Tuning an antibody Fv against a putative Alphaproteobacteria membrane protein

A glutamate projecting from a helix is the landmark of this site, and the starting antibody wrapped its CDR-H3 backbone around it. The target is a putative membrane protein from Alphaproteobacteria, possibly just one domain of it. All structures and changes in binding described here were computed, and none was checked by experiment.

Target: MAKSDKQFLSDAIKGDNAEITLGQLAAEKGGSDVVRSFGQTLVTGHRKAKDEATTLAADLEVNVSEGIAGDAQQELEKLQHLAGSEFDKEFVSFMVTDHEKAISEFKEKAGEGNRQVPELAAKTLPTLQKHLELAQSLSGR

Starting Fv: VH: EVQLLESGGGLVQPGGSLRLSCAASGFTIEDSGMSWVRQAPGKGLEWVSAILGGIDTTYYADSVKGRFTISRDNSKNTLYLQMNSLRAEDTAVYYCAKGLFQLEYWGQGTLVTVSS VL: DIQMTQSPSSLSASVGDRVTITCRASQSIGSNLNWYQQKPGKAPKLLIYAASSLQSGVPSRFSGSGSGTDFTLTISSLQPEDFATYYCQQWDFNYGSTFGQGTKVEIK

In silico complex, binder last:
């Protein structure tokens, strides 16, 4: 079942809000320099992705949310009670799963053709793939 | 190198308003948590407000909620604190800092005096 | 609001002494606690984050410990440059932050 372009865009922006929020937490509380640096990478990359999605949302008259989804809020609460390697392990694990899901959803939308939202999805995929590769490289450390 | 320069402090009467500015260099303010902390003369530190990097989530101490507004202008790489309905107890040196929680870099501070 | 209570309010110690400053939170804050040093006329400097992690460039004589509600900053061998006021700060990603009232360390 394919999402409408407007629903996809709304969900993408909520996803970016979640990644920025969790990335900011990791940038400040991560147990290692590499996890703190990864957190900052997520903040910057998803802020830029959010900017592009928000611009298109305005053009398409889509209402945007500054909120984050309930599962991301639950992850935030979990992470803020962790420190050191336990924080790092949980954060990296979450980001692998989250980006795998996002890549699947963005690939599906990108395959729908020559409309602005499918084109945005295709444009965003390299960034999501890069984030996944970084998360995977940190996994099991 | 990270630098933070506050300005806009001064003498204001109770009930007045003032806007503080914090010019940032060495990093992109849009991608960083930023905070305001104040210190009344001869007193301890009081956290005032913060803004999350990348989105517009804001935080306020109860003592300033509804009167103060934190914001940023990303094109000028500048953080602001709009202070309304000022009271004598708002008299303090106001610092801006880089960070939401870990306040790693601080400005020099700007003095706000609220006096009749 | 979470209250942070520092003890003592002030202390005097000699160069070389071990100095211990405590901070107690009114409810559990996990490891969400930072320590700052502030010298007269200067902005604060971050010393310790996440309760026990030493900030880059901070001398190893400084250490932090604790979790939950009770936290300690220790200076293992006090130096003349450690004359300052020390603050703890708690944070919560949903609600914000508060500082302790400070501990003034005077060197005899």
């Amino acid at each position: 079942m394919a999402k409408s372009d407007k629903q996809f865009l709304s969900d993408a922006i909520k996803g970016d809000n979640a990644e920025i929020t969790l990335g900011q937490l990791a940038a400040e509380k991560g147990g290692s320099d590499v996890v703190r640096s990864f957190g900052q990478t997520l903040v910057t990359g998803h802020r830029k992705a959010k900017d592009e999605a928000t611009t298109l949302a305005a053009d398409l008259e889509v209402n945007v949310s500054e909120g984050i989804a309930g599962d991301a809020q639950q992850e935030l609460e979990k992470l803020q009670h962790l420190a050191g390697s336990e924080f790092d392990k949980e954060f990296v694990s979450f980001m692998v799963t989250d980006h795998e899901k996002a890549i699947s959803e963005f690939k599906e939308k990108a395959g729908e053709g020559n409309r602005q939202v499918p084109e945005l999805a295709a444009k965003t995929l390299p960034t999501l793939q890069k984030h996944l590769e970084l998360a995977q490289s940190l996994s099991g450390r | 190198e990270v630098q933070l320069l506050e300005s806009g402090g001064g003498l204001v009467q109770p009930g007045g308003s003032l806007r503080l500015s914090c010019a940032a260099s060495g990093f992109t303010i849009e991608d960083s948590g930023m905070s305001w902390v104040r210190q009344a003369p001869g007193k301890g530190l009081e956290w005032v407000s913060a803004i999350l990097g990348g989105i517009d989530t804001t935080y306020y101490a109860d003592s300033v909620k509804g009167r103060f507004t934190i914001s940023r202008d990303n094109s000028k790489n500048t953080l602001y604190l709009q202070m309304n309905s000022l009271r004598a107890e708002d008299t303090a040196v106001y610092y801006c800092a880089k960070g939401l929680f870990q306040l790693e870099y601080w400005g020099q501070g700007t003095l706000v005096t609220v006096s009749s | 609001d979470i209250q942070m209570t520092q003890s003592p309010s002030s202390l005097s110690a000699s160069v070389g002494d071990r100095v211990t400053i405590t901070c107690r939170a009114s409810q559990s804050i996990g490891s969400n606690l930072n320590w700052y040093q502030q010298k007269p006329g200067k902005a604060p400097k971050l010393l310790i984050y996440a309760a026990s992690s030493l900030q880059s460039g901070v001398p190893s004589r400084f250490s932090g410990s604790g979790s939950g509600t009770d936290f300690t900053l220790t200076i293992s061998s006090l130096q003349p440059e450690d004359f300052a006021t020390y603050y703890c700060q708690q944070w919560d990603f949903n609600y914000g932050s508060t500082f302790g009232q400070g501990t003034k360390v005077e060197i005899k």

Numbering is sequential along each chain. Antibody positions carry VH or VL, and unprefixed residues, such as that glutamate, Glu28, belong to the target. Each variant was made from the parent sequence, meaning the best design up to that point.

The first variant was VH Ile29Leu + Glu30Arg + Thr57Tyr + Gln102Lys. VH Glu30 had paired with Arg47 but sat near Asp51, VH Gln102 had hydrogen-bonded to Glu28, and the other two made no steady contact. After these substitutions, the binder was predicted to bind tighter, and all were kept. VH Arg30 formed a salt bridge with Asp51 while lying against Arg47, VH Lys102 added a bond to the Glu28 backbone, and VH Tyr57 grazed Glu66. VH Leu29 stayed out of contact. Pairing with Asp51 may have helped, though no substitution was tested alone.

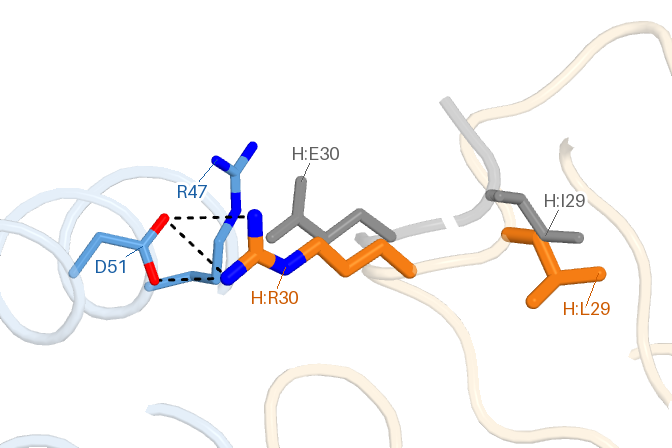
VH Glu30Arg and Ile29Leu near Arg47 and Asp51, with old side chains gray, new ones orange and target residues blue. These views use one predicted model apiece and draw its polar contacts as dashes; the discussion ignores those that don't recur across predictions.

VL Ser28Asp + Gly30Asp changed two CDR-L1 residues that only brushed His81. The pair was predicted to be strongly affinity-reducing. No reliable pose emerged, and such faint original contacts do little to explain why.

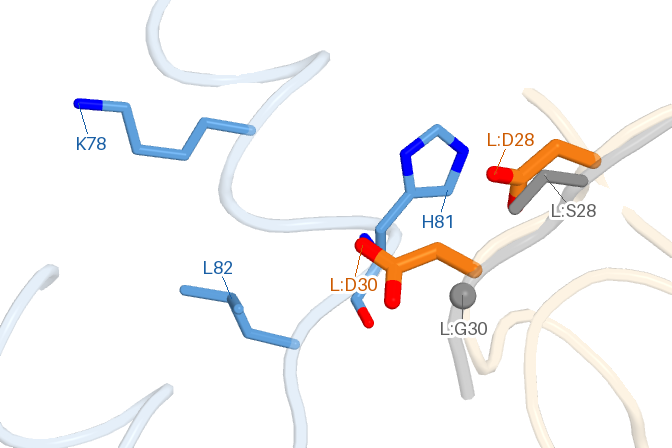
VL Ser28Asp and Gly30Asp overlaid on the parent pose near Lys78, His81 and Leu82.

In VH Asp31Glu + Gly54Glu, the aspartate had touched Val43 and paired with Arg47, while the glycine lay at the edge of Ile20, Arg47 and Lys50. Modelled binding was greatly reduced. VH Glu31 kept the Arg47 salt bridge, and VH Glu54 gained one with Lys50 but approached Asp51. Repulsion there, or the loss of glycine's flexibility, may have outweighed the new pairing.

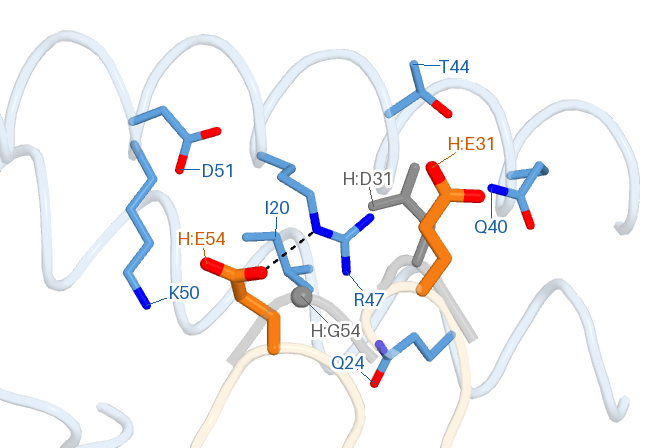
VH Asp31Glu and Gly54Glu with Arg47, Lys50 and Asp51.

VH Leu52Gln + Lys102Asn replaced a leucine resting on Thr21 and the lysine bonded to Glu28. Affinity was estimated to be higher than that of the parent sequence, and both were carried forward. VH Gln52 lay against Gln24, where an amide plausibly suits the polar surroundings. VH Asn102 preserved the Glu28 hydrogen bonds, suggesting that they needed no positive charge.

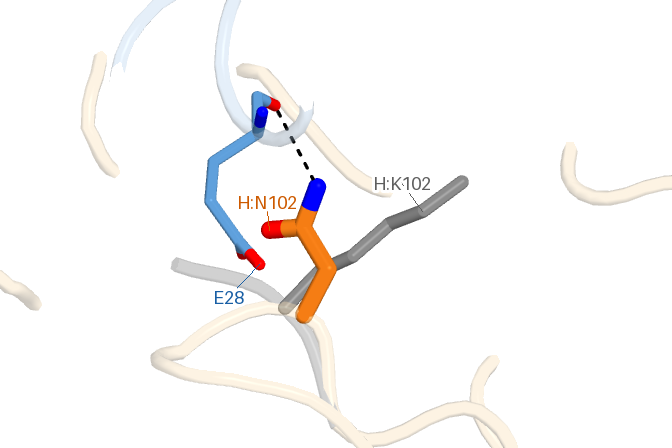
VH Lys102Asn beside Glu28, with the old binder overlaid on the new pose.

Next came VH Ser32Asp + Ile55Ser + Leu100Phe + Asn102Tyr. VH Ser32 had skimmed Gln24, VH Ile55 had covered Asn17 and Ile20, and the CDR-H3 residues had held Glu28. The complex was predicted to weaken sharply. It had no dependable pose, so lost hydrophobic cover on Ile20 and aromatic crowding around Glu28 are only possible explanations.

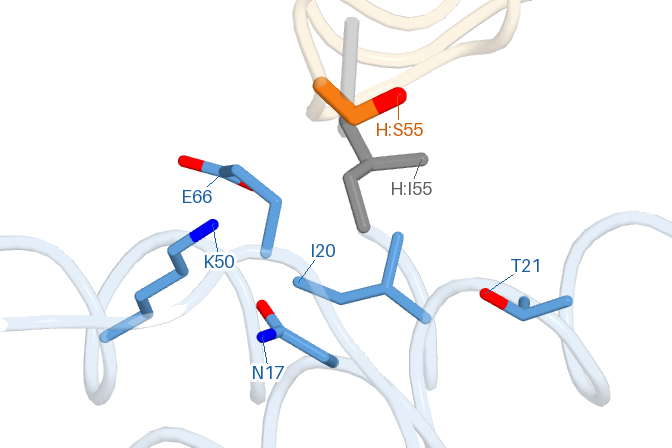
VH Ile55Ser overlaid on the parent pose near Asn17 and Ile20.

VH Asn102His + VL Phe93Gln altered a Glu28 partner and the ring that lay across Thr21, Gln24, Leu25, Leu76 and Gln80. Computed affinity was far lower, with no trustworthy pose. Glutamine is probably a poor substitute for phenylalanine against the leucines, although the histidine may share the blame.

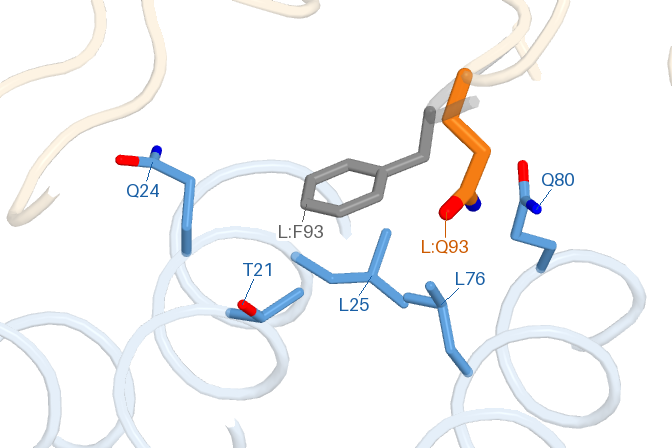
VL Phe93Gln overlaid on the parent pose near Thr21, Leu25, Leu76 and Gln80.

VH Arg30Glu + VL Trp91Phe removed the arginine paired with Asp51 and shrank the ring resting on Leu25 and Lys29. This variant was expected to bind much more loosely. VH Glu30 regained its Arg47 salt bridge but again faced Asp51, and VL Phe91 scarcely reached Lys29. Both charge repulsion and lost packing could have contributed.

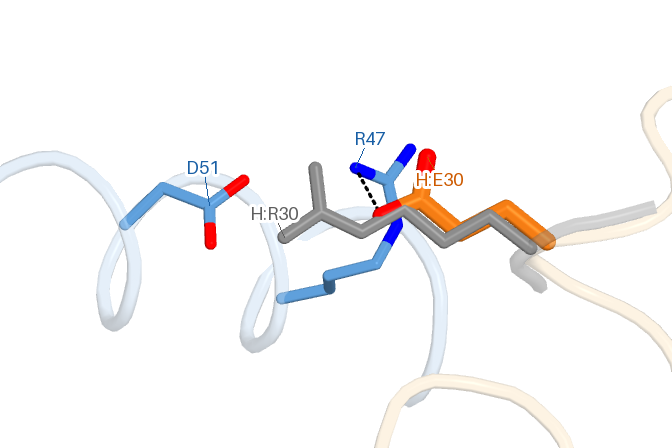
VH Arg30Glu between Arg47 and Asp51.

VH Gly53Val + VL Trp91Phe combined that same ring substitution with a change to a glycine whose backbone bonded to Gln24. The prediction classed it as strongly affinity-reducing. VH Val53 pressed against Ile20 and Gln24 without the hydrogen bond, and VL Phe91 had no steady contact. Added bulk may have kept the CDR-H2 backbone from seating.

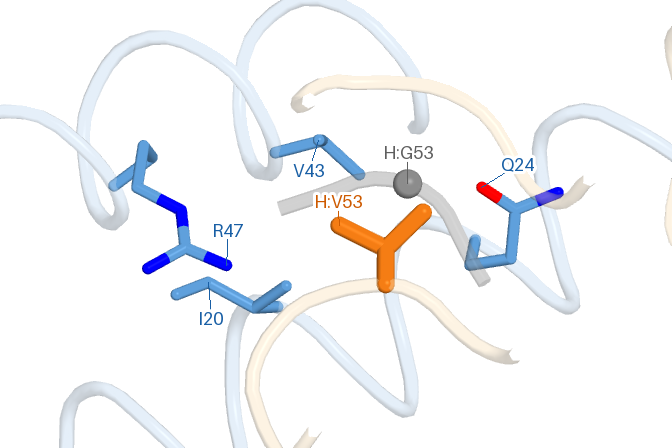
VH Gly53Val near Ile20 and Gln24.

VH Arg30Lys + Ile55Asp + Leu100Tyr + VL Ser31Glu changed the Asp51 partner, the cover on Ile20, a leucine against Gln24 and Glu28, and a serine just reaching Lys29 and Ala83. Predicted binding was heavily reduced, and the pose was uncertain. A carboxylate beside hydrophobic Ile20 is one plausible cause among several.

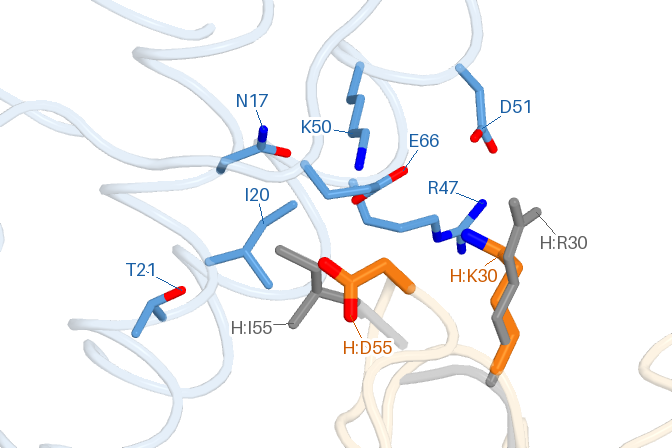
VH Ile55Asp and Arg30Lys overlaid on the parent pose near Ile20, Arg47 and Asp51.

VH Arg30Leu + VL Phe93His again involved the Asp51 salt bridge and the ring on Leu25 and Leu76. Estimated affinity fell far below that of the parent sequence. The model could not place the Fv reliably. Leucine cannot pair with an aspartate and histidine is more polar than phenylalanine, so either could have been costly.

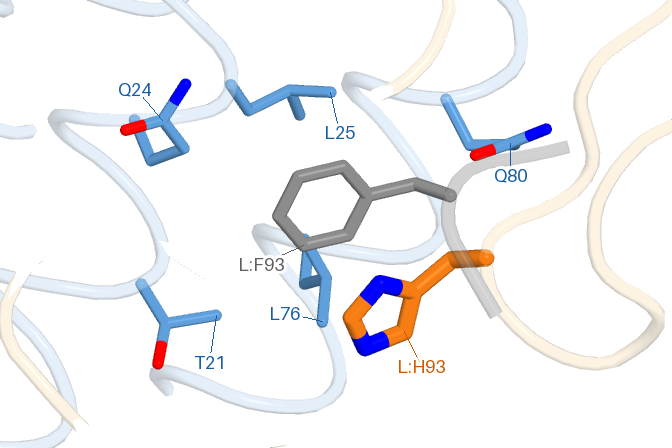
VL Phe93His with Thr21, Leu25, Leu76 and Gln80.

VH Ile55Trp + VL Asn94Ile replaced the isoleucine on Asn17 and Ile20 and an asparagine bonded to Glu77. The modelled complex weakened greatly. VH Trp55 touched the same residues, but the pose shifted, and VL Ile94 gave up the hydrogen bond and merely grazed Gln80. The indole may have been too large for its spot.

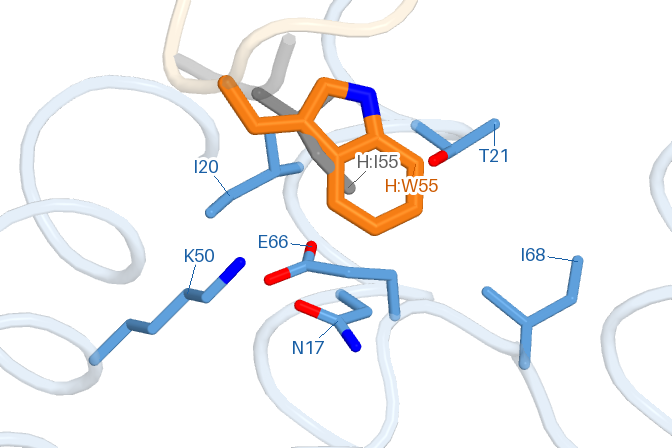
VH Ile55Trp near Asn17, Ile20 and Glu66.

In VH Phe101Leu + VL Asp92Leu, the phenylalanine had bonded to Glu28 through its backbone, and the aspartate had lightly touched Gln80. Predicted affinity was higher, and this became the parent sequence. VH Leu101 kept the bond and also nestled against Glu28, while VL Leu92 remained peripheral. VH Gln52 gained a hydrogen bond to Thr21, and VH Tyr57 one to the Glu66 backbone, although VL Tyr49 lost its hold on Arg36. The smaller CDR-H3 side chain may have let VH settle closer.

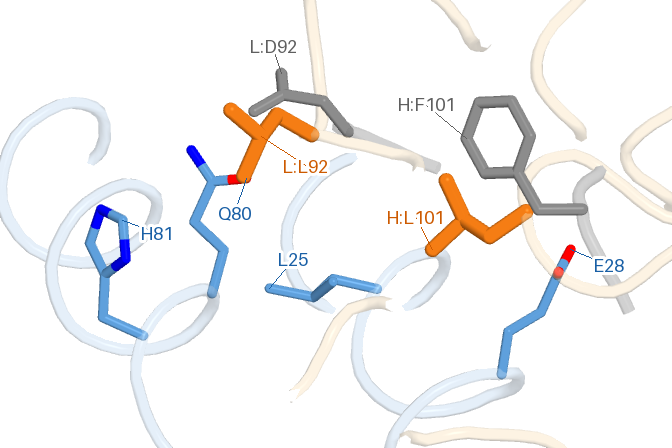
VH Phe101Leu and VL Asp92Leu with Leu25, Glu28 and Gln80.

VH Arg30Glu + Gln52Ile + Asn102Lys + VL Leu92Asp changed residues contacting Asp51, Thr21 and Gln24, Glu28, and Gln80, respectively. The binder was predicted to bind far more loosely. VH Glu30 paired with Arg47 but sat near Asp51 again, VH Ile52 touched Thr21 without hydrogen bonding, and VH Lys102 missed the Glu28 backbone. Since VH Lys102 and VL Asp92 had appeared in earlier parents, and VH Glu30 in the start, the cost may have been cumulative.

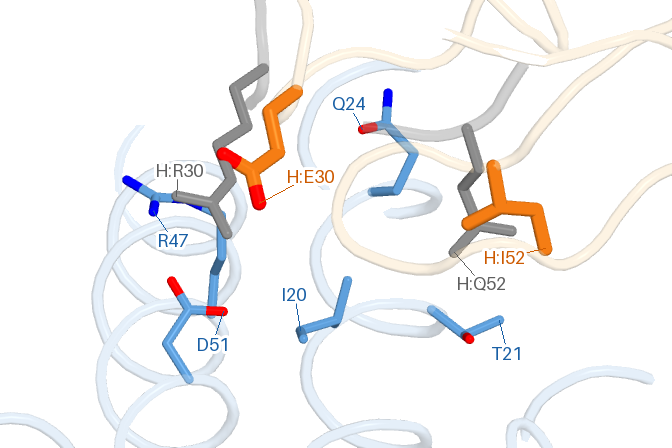
VH Arg30Glu and Gln52Ile with Thr21, Gln24, Arg47 and Asp51.

VH Ile55Met + Tyr57His swapped the isoleucine on Asn17 and Ile20 and the tyrosine on Glu66. The pair was computed to be roughly affinity-neutral, and the parent sequence stayed. VH Met55 kept the packing and reached Glu66, while VH His57 reproduced the tyrosine's contacts. Each apparently supplied similar chemistry to the residue it replaced.

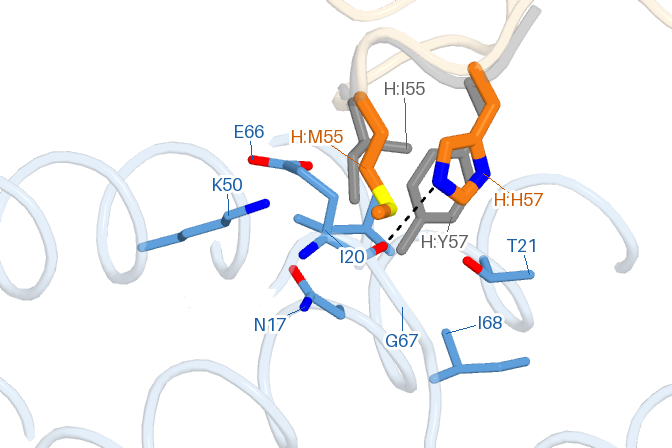
VH Ile55Met and Tyr57His near Asn17, Ile20 and Glu66.

VH Asn102Asp + VL Tyr49Phe changed the amide bonded to Glu28 and a framework tyrosine on the fringe of Glu28 and Arg36. Predicted binding was sharply reduced, with no settled pose. Placing a negative charge beside Glu28 seems the likelier cause.

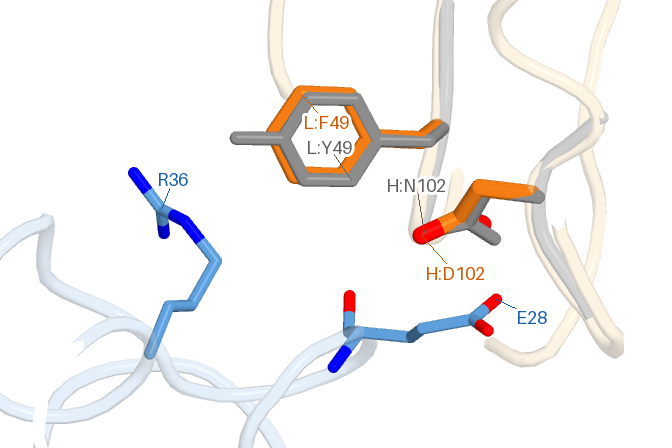
VH Asn102Asp and VL Tyr49Phe overlaid on the parent pose near Glu28 and Arg36.

VH Gly33Asp + Ile55Ser + Gly99Ala + VL Tyr49Trp replaced a glycine bonded to Gln24, the isoleucine on Ile20, and two residues bordering Glu28. Affinity was estimated to be far below that of the parent sequence. No convincing pose was found. The glycine positions may lack room for side chains, though serine would also have left Ile20 less covered.

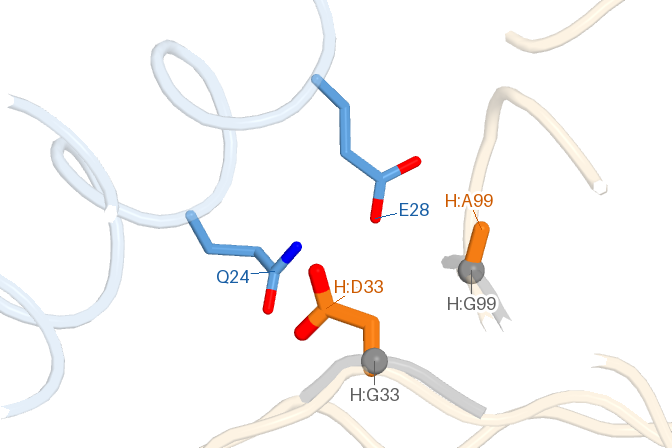
VH Gly33Asp and Gly99Ala overlaid on the parent pose near Gln24 and Glu28.

VH Arg30His + Gln52Met + Gly53Ile + VL Tyr49Ser changed the partners of Asp51, Thr21 and Gln24, along with the peripheral tyrosine. The complex was predicted to weaken greatly. VH His30 bonded to Arg47 but left Asp51 unpaired, and VL Ser49 lost contact. VH Met52 lay on Gln24 and VH Ile53 on Ile20, neither keeping its predecessor's hydrogen bond. Packing apparently could not replace the polar contacts.

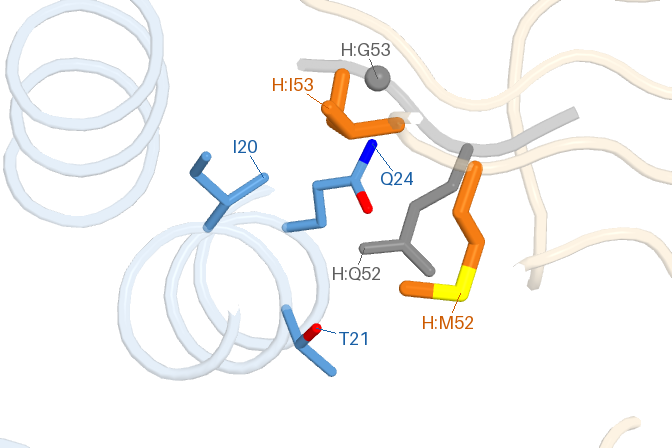
VH Gln52Met and Gly53Ile with Ile20, Thr21 and Gln24.

The best design overall was the one completed by VH Phe101Leu + VL Asp92Leu. Relative to the start, it also carried VH Ile29Leu + Glu30Arg + Leu52Gln + Thr57Tyr + Gln102Asn. It was predicted to bind far better than the starting Fv, with a confidently modelled interface.

Final Fv: VH: EVQLLESGGGLVQPGGSLRLSCAASGFTLRDSGMSWVRQAPGKGLEWVSAIQGGIDYTYYADSVKGRFTISRDNSKNTLYLQMNSLRAEDTAVYYCAKGLLNLEYWGQGTLVTVSS VL: DIQMTQSPSSLSASVGDRVTITCRASQSIGSNLNWYQQKPGKAPKLLIYAASSLQSGVPSRFSGSGSGTDFTLTISSLQPEDFATYYCQQWLFNYGSTFGQGTKVEIK

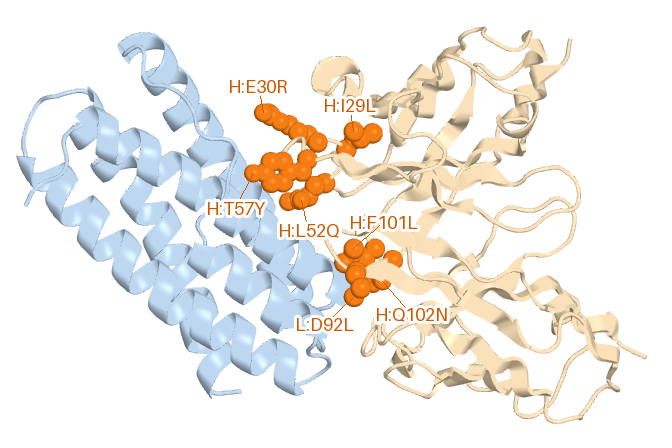
The final complex, with the target pale blue, the Fv pale orange and side chains differing from the start as orange spheres.

Because substitutions always came in groups, the preferences at single positions are inferences. The predictions favor holding Glu28 with the backbone of VH 100 to 102, using leucine, leucine and asparagine. They favor glycines at VH 33 and 53 for backbone bonds to Gln24, and glutamine at VH 52 for Thr21. At the charged patch, they favor VH Arg30 for Asp51 and VH Asp31 for Arg47.

For packing, they favor a medium hydrophobic side chain at VH 55 over Ile20, a hydrogen-bonding ring at VH 57 by Glu66, VL Trp91 on Leu25 and Lys29, and VL Phe93 on Leu25 and Leu76. They argue against acids near Glu28 or Asp51, side chains at the interface glycines, aromatic rings at VH 100 or 102, and polar replacements at VH 55 or VL 93.